Researcher: The target is the arsenite efflux transporter metallochaperone ArsD, from Eubacteriales: MKIEIFEPTMCCSTGICGPSVDEKLVKISEDIEILKDEFKGLTIERYQPQTHAMKFMSNMDVGKLVRENGQQILPITVLDGKVIKSGAYPSLEELKSNLRGE

The starting nanobody, numbered sequentially like the target, is: EVQVVESGGGLVQPGGSLRLSCAASGFSSSFSYYNIAWYRQAPGNQHERVAIIYVLGIYEYRDSVKGRFTISRDNAKNTGYLQMNSLKSEDTAVYYCATWLAEDGGDPGVIIYWGQGTQVTVSS

Predicted structure:
């Protein structure tokens, strides 16, 4: 099983500000570690436009969503080639539910 | 061989508008695979990134220009744009277009193509 998360850019849009912590990004990072421990053989990859342009260009569903809705549709989460959430990170329970086939 | 040319600069009053163009040519790949960024430099200052537009039209702005500037691209014309509205005296600078092939992994060895710049002067 493979989860791919197409994320917005992580460039601090506030510029060269001091360190700031986006709690949503902390939460998804923690949830990913929980999932890796619970679901053996699970691969989770995170893609950003500045470093993974070809991942974005090669996924037709992601490309369509961004083209039709604008970049605020990011993040987009894909499980085994199927979009399972857009516009926000899925919750840990949403991720577990999809991985169990519920 | 690869060329990047900016245009659209000029003298404008505070509150005015300008549209910058970044015309690119000589690439062996489709322009849709390239990132486009606008930088600016005022006398005595370092270059600063104003805006960037990635593949699929995904963009970011420097905070000081958000809501006033709009970056866009027309991949069929190999051209990027920066629409600058509500211009302020602090926007006075030479504006440069930069473009480079978008690749996975963020390789620092990526060749960046720069134009020669276009002057923007905001003065009453």
């Amino acid at each position: 099983m493979k989860i791919e998360i197409f994320e917005p850019t992580m460039c601090c849009s506030t510029g060269i500000c001091g360190p700031s912590v986006d709690e949503k990004l902390v939460k998804i990072s923690e949830d990913i570690e929980i999932l890796k421990d619970e679901f053996k053989g699970l691969t989770i990859e995170r893609y950003q436009p500045q470093t993974h342009a070809m991942k974005f260009m090669s996924n037709m569903d992601v490309g369509k969503l961004v083209r039709e809705n604008g970049q605020q549709i990011l993040p987009i989460t894909v499980l085994d080639g199927k979009v399972i959430k857009s516009g926000a990170y899925p919750s840990l329970e949403e991720l577990k539910s999809n991985l169990r086939g519920e | 061989e690869v060329q990047v040319v900016e245009s659209g600069g000029g003298l404008v009053q505070p509150g005015g508008s300008l549209r910058l163009s970044c015309a690119a040519s000589g690439f062996s790949s489709s322009f849709s695979y390239y990132n486009i960024a606008w930088y600016r430099q005022a006398p005595g200052n370092q270059h600063e990134r104003v805006a960037i537009i990635y593949v699929l039209g995904i963009y970011e702005y420097r905070d000081s220009v958000k809501g006033r500037f709009t970056i866009s691209r027309d991949n069929a014309k190999n051209t990027g744009y920066l629409q600058m509205n509500s211009l302020k005296s602090e926007d006075t600078a030479v504006y440069y277009c930069a473009t480079w092939l978008a690749e996975d992994g963020g390789d620092p060895g990526v060749i960046i193509y720069w134009g020669q710049g276009t002057q923007v002067t905001v003065s009453s």

Modeller: All structures and binding effects here are computed predictions, not measurements.

Researcher: What does E103→L do in the binder's CDR3?

Modeller: The modelled interface stays about the same. Glutamate only grazes target T51 and A53, and leucine grazes just T51, while binder E60 stops resting against target T9. The starting design remains the parent, the best design so far.

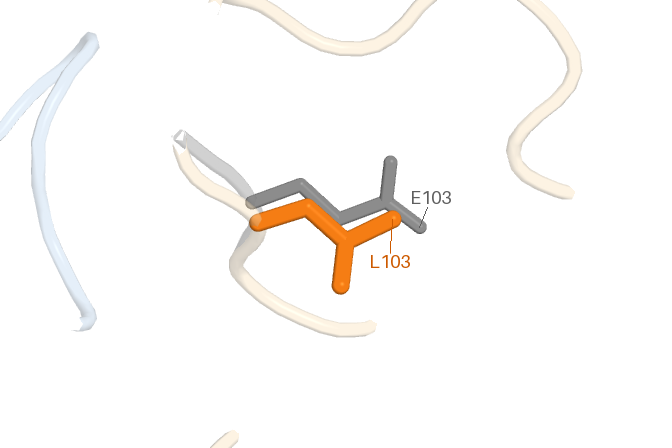
E103→L, with the old side chain gray and the new one orange; target residues, blue in close-ups, are too distant to be drawn here. Throughout, dashed lines are the polar contacts of just the one model drawn; some don't hold up in repeat predictions, and the text doesn't count them.

Researcher: And V55→F, in CDR2?

Modeller: The modelled interface deteriorates sharply. Valine sits against target A53 and M57, whereas the phenylalanine variant cannot be placed reliably. The ring is probably too bulky for that spot, and valine stays.

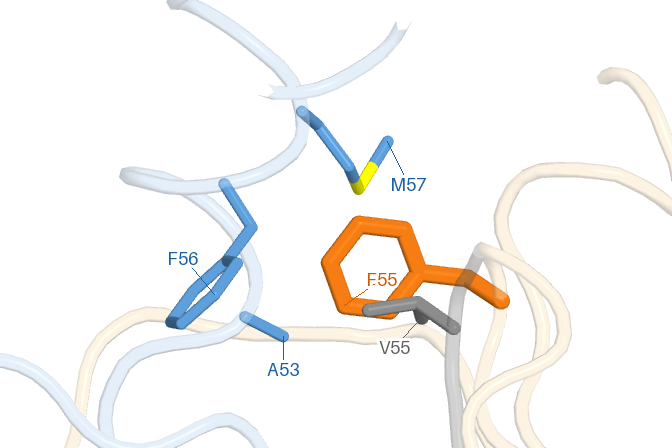
V55→F with target A53, F56 and M57.

Researcher: What about G57→D in the same loop?

Modeller: It improves the modelled interface and becomes part of the parent. Both glycine and aspartate merely brush target Q71, so the contacts don't explain the gain.

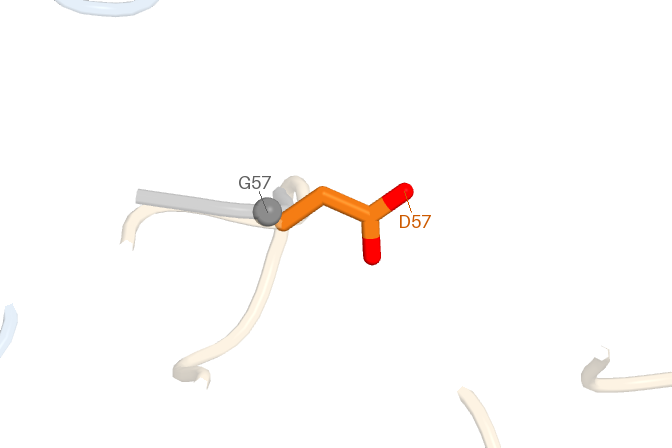
G57→D, with no target residue near enough to draw.

Researcher: How does E103→L fare on this new parent?

Modeller: Again the modelled interface is essentially unchanged, so glutamate stays. Either side chain only skims target T51 and A53, which may be why trading charge for hydrocarbon matters little.

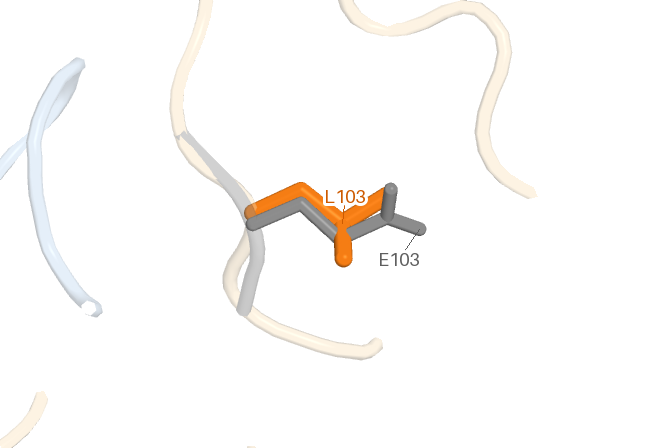
E103→L, with no target residue within drawing range.

Researcher: What comes of E60→N, in CDR2?

Modeller: The modelled interface holds level. Asparagine settles against target T9, which this parent's glutamate hardly reaches, but the closer contact brings no clear benefit. The parent is retained.

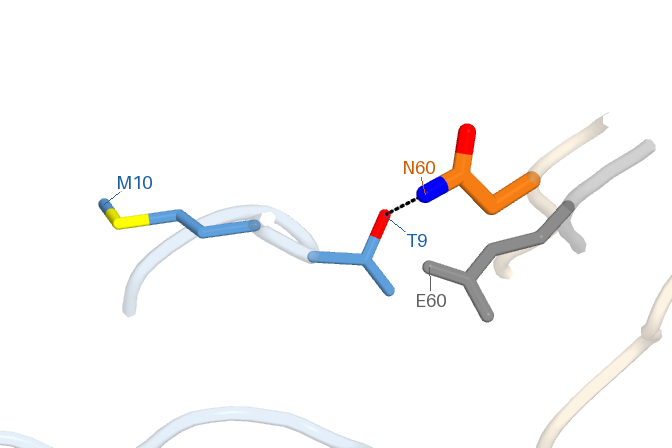
E60→N with target T9 and M10.

Researcher: And Y33→F, in CDR1?

Modeller: The modelled interface improves, and F33 is carried forward. Tyrosine lies against target M54 and M57, while phenylalanine keeps the M57 contact. Nothing is added, but a ring without a hydroxyl may better suit these nonpolar methionines.

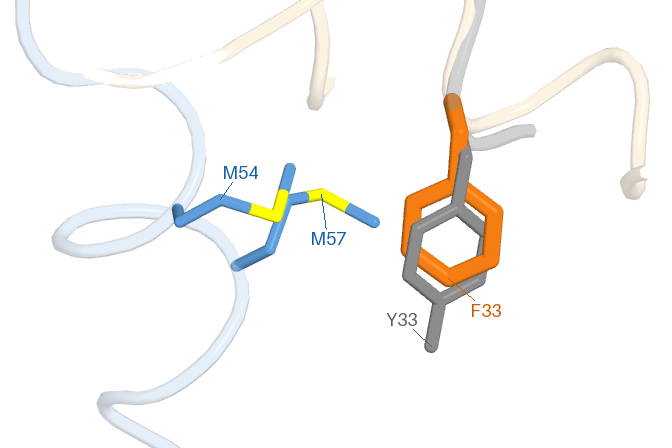
Y33→F with target M54 and M57.

Researcher: What happens with D104→V, in CDR3?

Modeller: This time the modelled interface deteriorates, so aspartate stays. It rests against target H52 and M54 and hydrogen-bonds to the backbone of target A53 and M54. Valine's side chain cannot accept hydrogen bonds and holds no lasting contact. The backbone bond from binder G105 to target T51 also disappears, suggesting that aspartate anchors this stretch of loop.

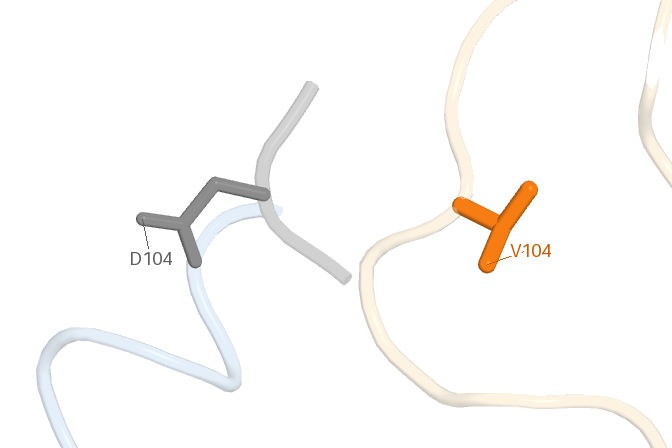
D104→V, with the old binder laid onto the new pose and no target residue close enough to draw.

Researcher: How about the nearby substitution A102→S?

Modeller: The modelled interface deteriorates, and alanine is kept. Serine adds a hydroxyl, but both residues only graze target A53 and M54, leaving the cause unclear.

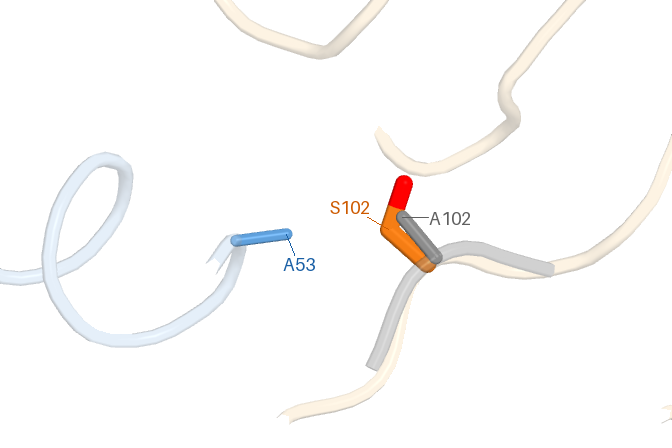
A102→S with target A53.

Researcher: What does E60→N/G105→I/I111→P do, spanning CDR2 and CDR3?

Modeller: Together they improve the modelled interface, and all three enter the parent. I105 keeps glycine's backbone hydrogen bond with target T51 and adds packing against target T51 and H52. Binder position 60 only brushes target T9 before and after, and position 111 has no stable target contact either way. The new packing is a plausible cause, but this round cannot separate the substitutions.

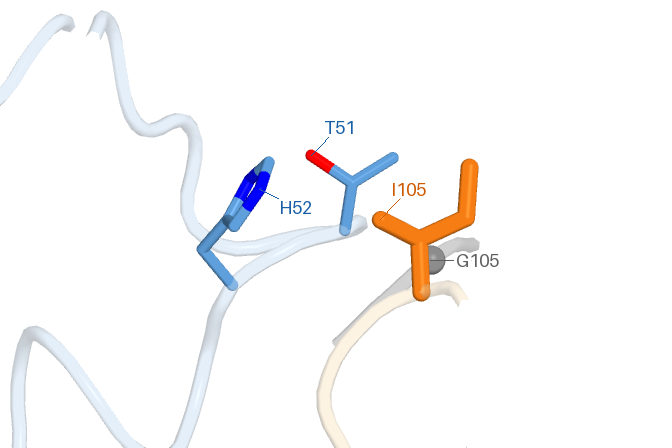
G105→I with target T51 and H52.

Researcher: And Y54→L, in CDR2?

Modeller: With leucine, the modelled interface deteriorates. Tyrosine spans target T9, P49 and Q50, while leucine reaches only P49 and Q50. Binder F33 also loses a contact with target M54 that it makes in this parent. The longer, flat side chain seems to cover these target loop residues better, and it stays.

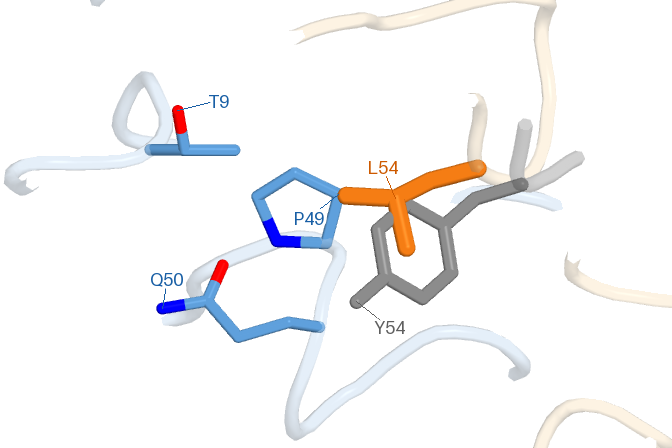
Y54→L with target T9, P49 and Q50.

Researcher: What about L56→V, also in CDR2?

Modeller: The modelled interface deteriorates severely, so leucine remains. Both residues meet target F56, M57, G63 and V66, a largely nonpolar helical patch. However, binder I58 loses target V66 and Q71, and binder I105 loses target H52. Perhaps the shorter valine reaches the patch only by shifting the surrounding loops.

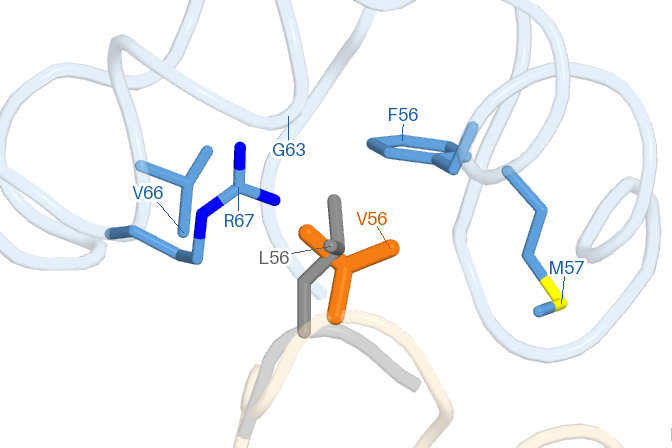
L56→V with target F56, M57, G63, V66 and R67.

Researcher: How does D104→S turn out?

Modeller: The modelled interface deteriorates, and the parent stands. Serine keeps none of aspartate's packing or hydrogen bonds. Binder E103 picks up target M54, but binder I105 loses its backbone bond to target T51 and its packing against T51 and H52. A short, neutral hydroxyl apparently cannot replace the carboxylate.

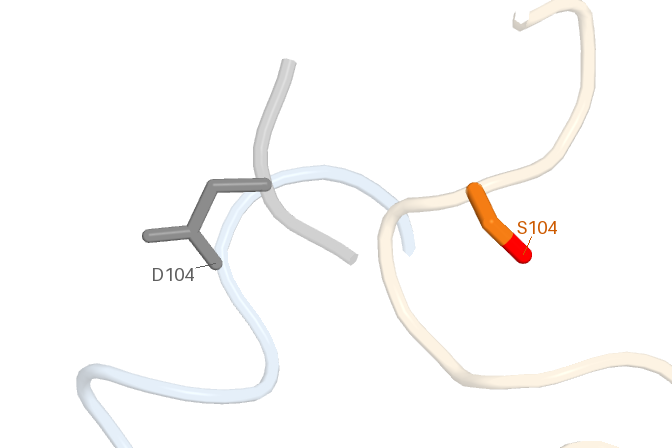
D104→S, with the old binder laid onto the new pose and no target residue near enough to show.

Researcher: And L56→D?

Modeller: It brings a steep deterioration in the modelled interface and is dropped. Where leucine nestles among target F56, M57, G63 and V66, aspartate yields no dependable arrangement of the complex. Burying a charge in that greasy patch is likely to be costly.

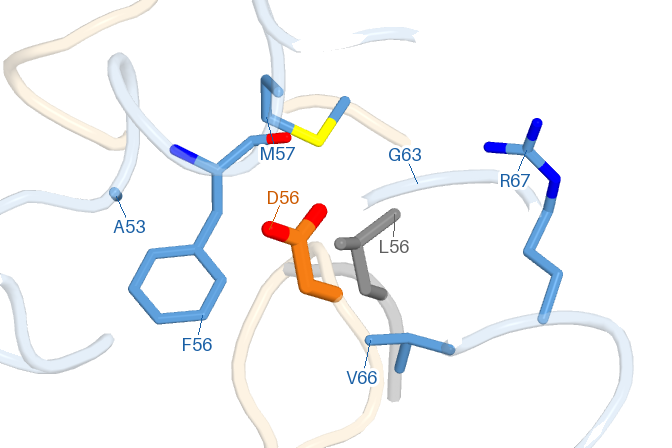
L56→D laid onto the parent's pose, with target A53, F56, M57, G63, V66 and R67.

Researcher: What does the reversion I105→G do?

Modeller: The modelled interface deteriorates. Glycine preserves the backbone bond with target T51 but gives up the packing against T51 and H52, and binder I58 loses target L74. A new hydrogen bond from binder D104 to the target K55 backbone, and contact between binder P108 and target T51, do not compensate. This round isolates a benefit from isoleucine, which stays.

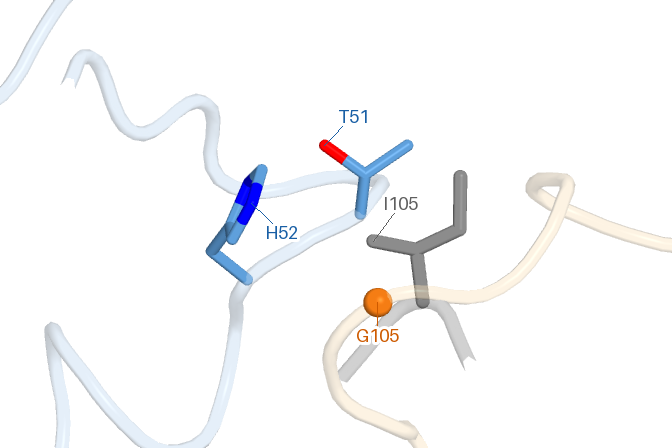
I105→G with target T51 and H52.

Researcher: What about L56→F?

Modeller: The modelled interface deteriorates greatly, and leucine is kept. The ring still meets target F56, M57, G63 and V66, but binder F33 loses target M54 and binder I105 loses target H52. Its bulk may push the other loops out of place.

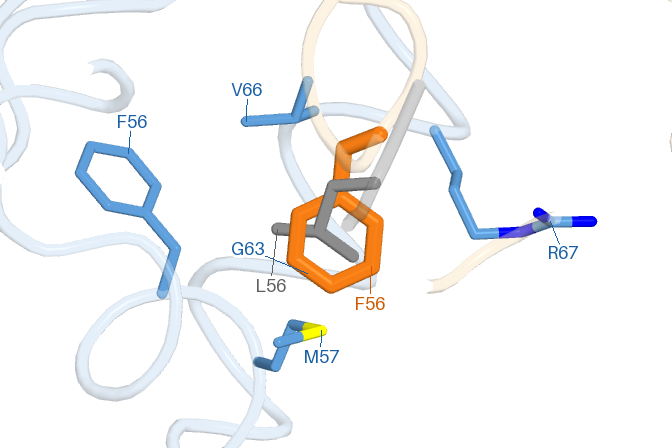
Binder L56→F with target F56, M57, G63, V66 and R67.

Researcher: And D104→I?

Modeller: Here the modelled interface deteriorates heavily, so aspartate remains. Isoleucine touches target M54 but loses target H52 and the hydrogen bonds to the target backbone. Binder I105 also loses its bond and packing with target T51. As with valine and serine, removing the carboxylate appears to unseat the neighbouring residue.

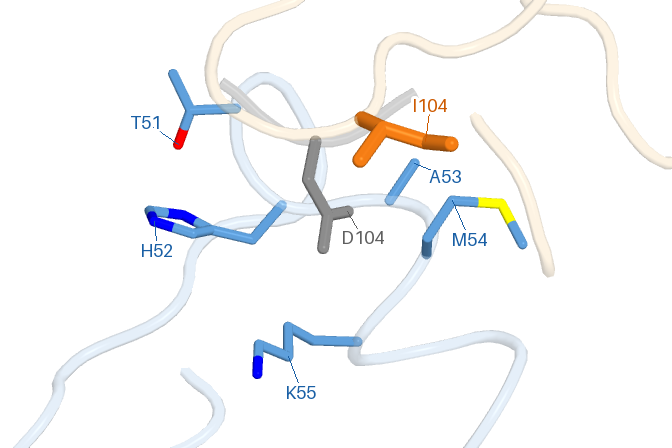
D104→I with target T51, H52, A53, M54 and K55.

Researcher: Which design is best overall?

Modeller: The one carrying Y33→F/G57→D/E60→N/G105→I/I111→P. Its modelled interface improves greatly on the start and is predicted with confidence. Its sequence is: EVQVVESGGGLVQPGGSLRLSCAASGFSSSFSFYNIAWYRQAPGNQHERVAIIYVLDIYNYRDSVKGRFTISRDNAKNTGYLQMNSLKSEDTAVYYCATWLAEDIGDPGVPIYWGQGTQVTVSS

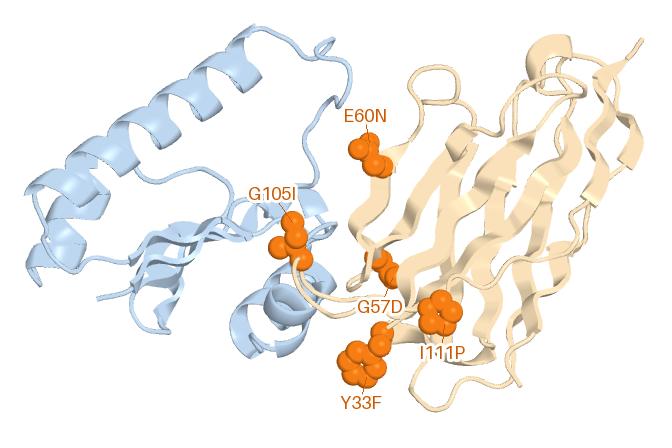
The final complex, with the target pale blue, the binder pale orange and side chains that differ from the start as orange spheres.

Researcher: What does this target want from a binder?

Modeller: The predictions favor closely fitted nonpolar side chains against the target's helices. Binder F33 covers target M54 and M57, binder V55 meets target A53 and M57, and binder L56 fits among target F56, M57, G63 and V66. Alongside, binder I58 extends the packing, Y59 makes a backbone hydrogen bond to target Q71, and the aromatic Y54 spans target T9, P49 and Q50.

In CDR3, they favor aspartate at 104 to hydrogen-bond to the backbone of target A53 and M54, and isoleucine over glycine at 105 to cover target T51 and H52. Binder D57 in CDR2 also helps, for unclear reasons, while neither N60 nor P111 has a demonstrated benefit of its own.

On the binder, the predictions argue against phenylalanine at 55, leucine at 54, serine at 102, losing the carboxylate at 104, and a smaller, bulkier or negatively charged replacement for L56.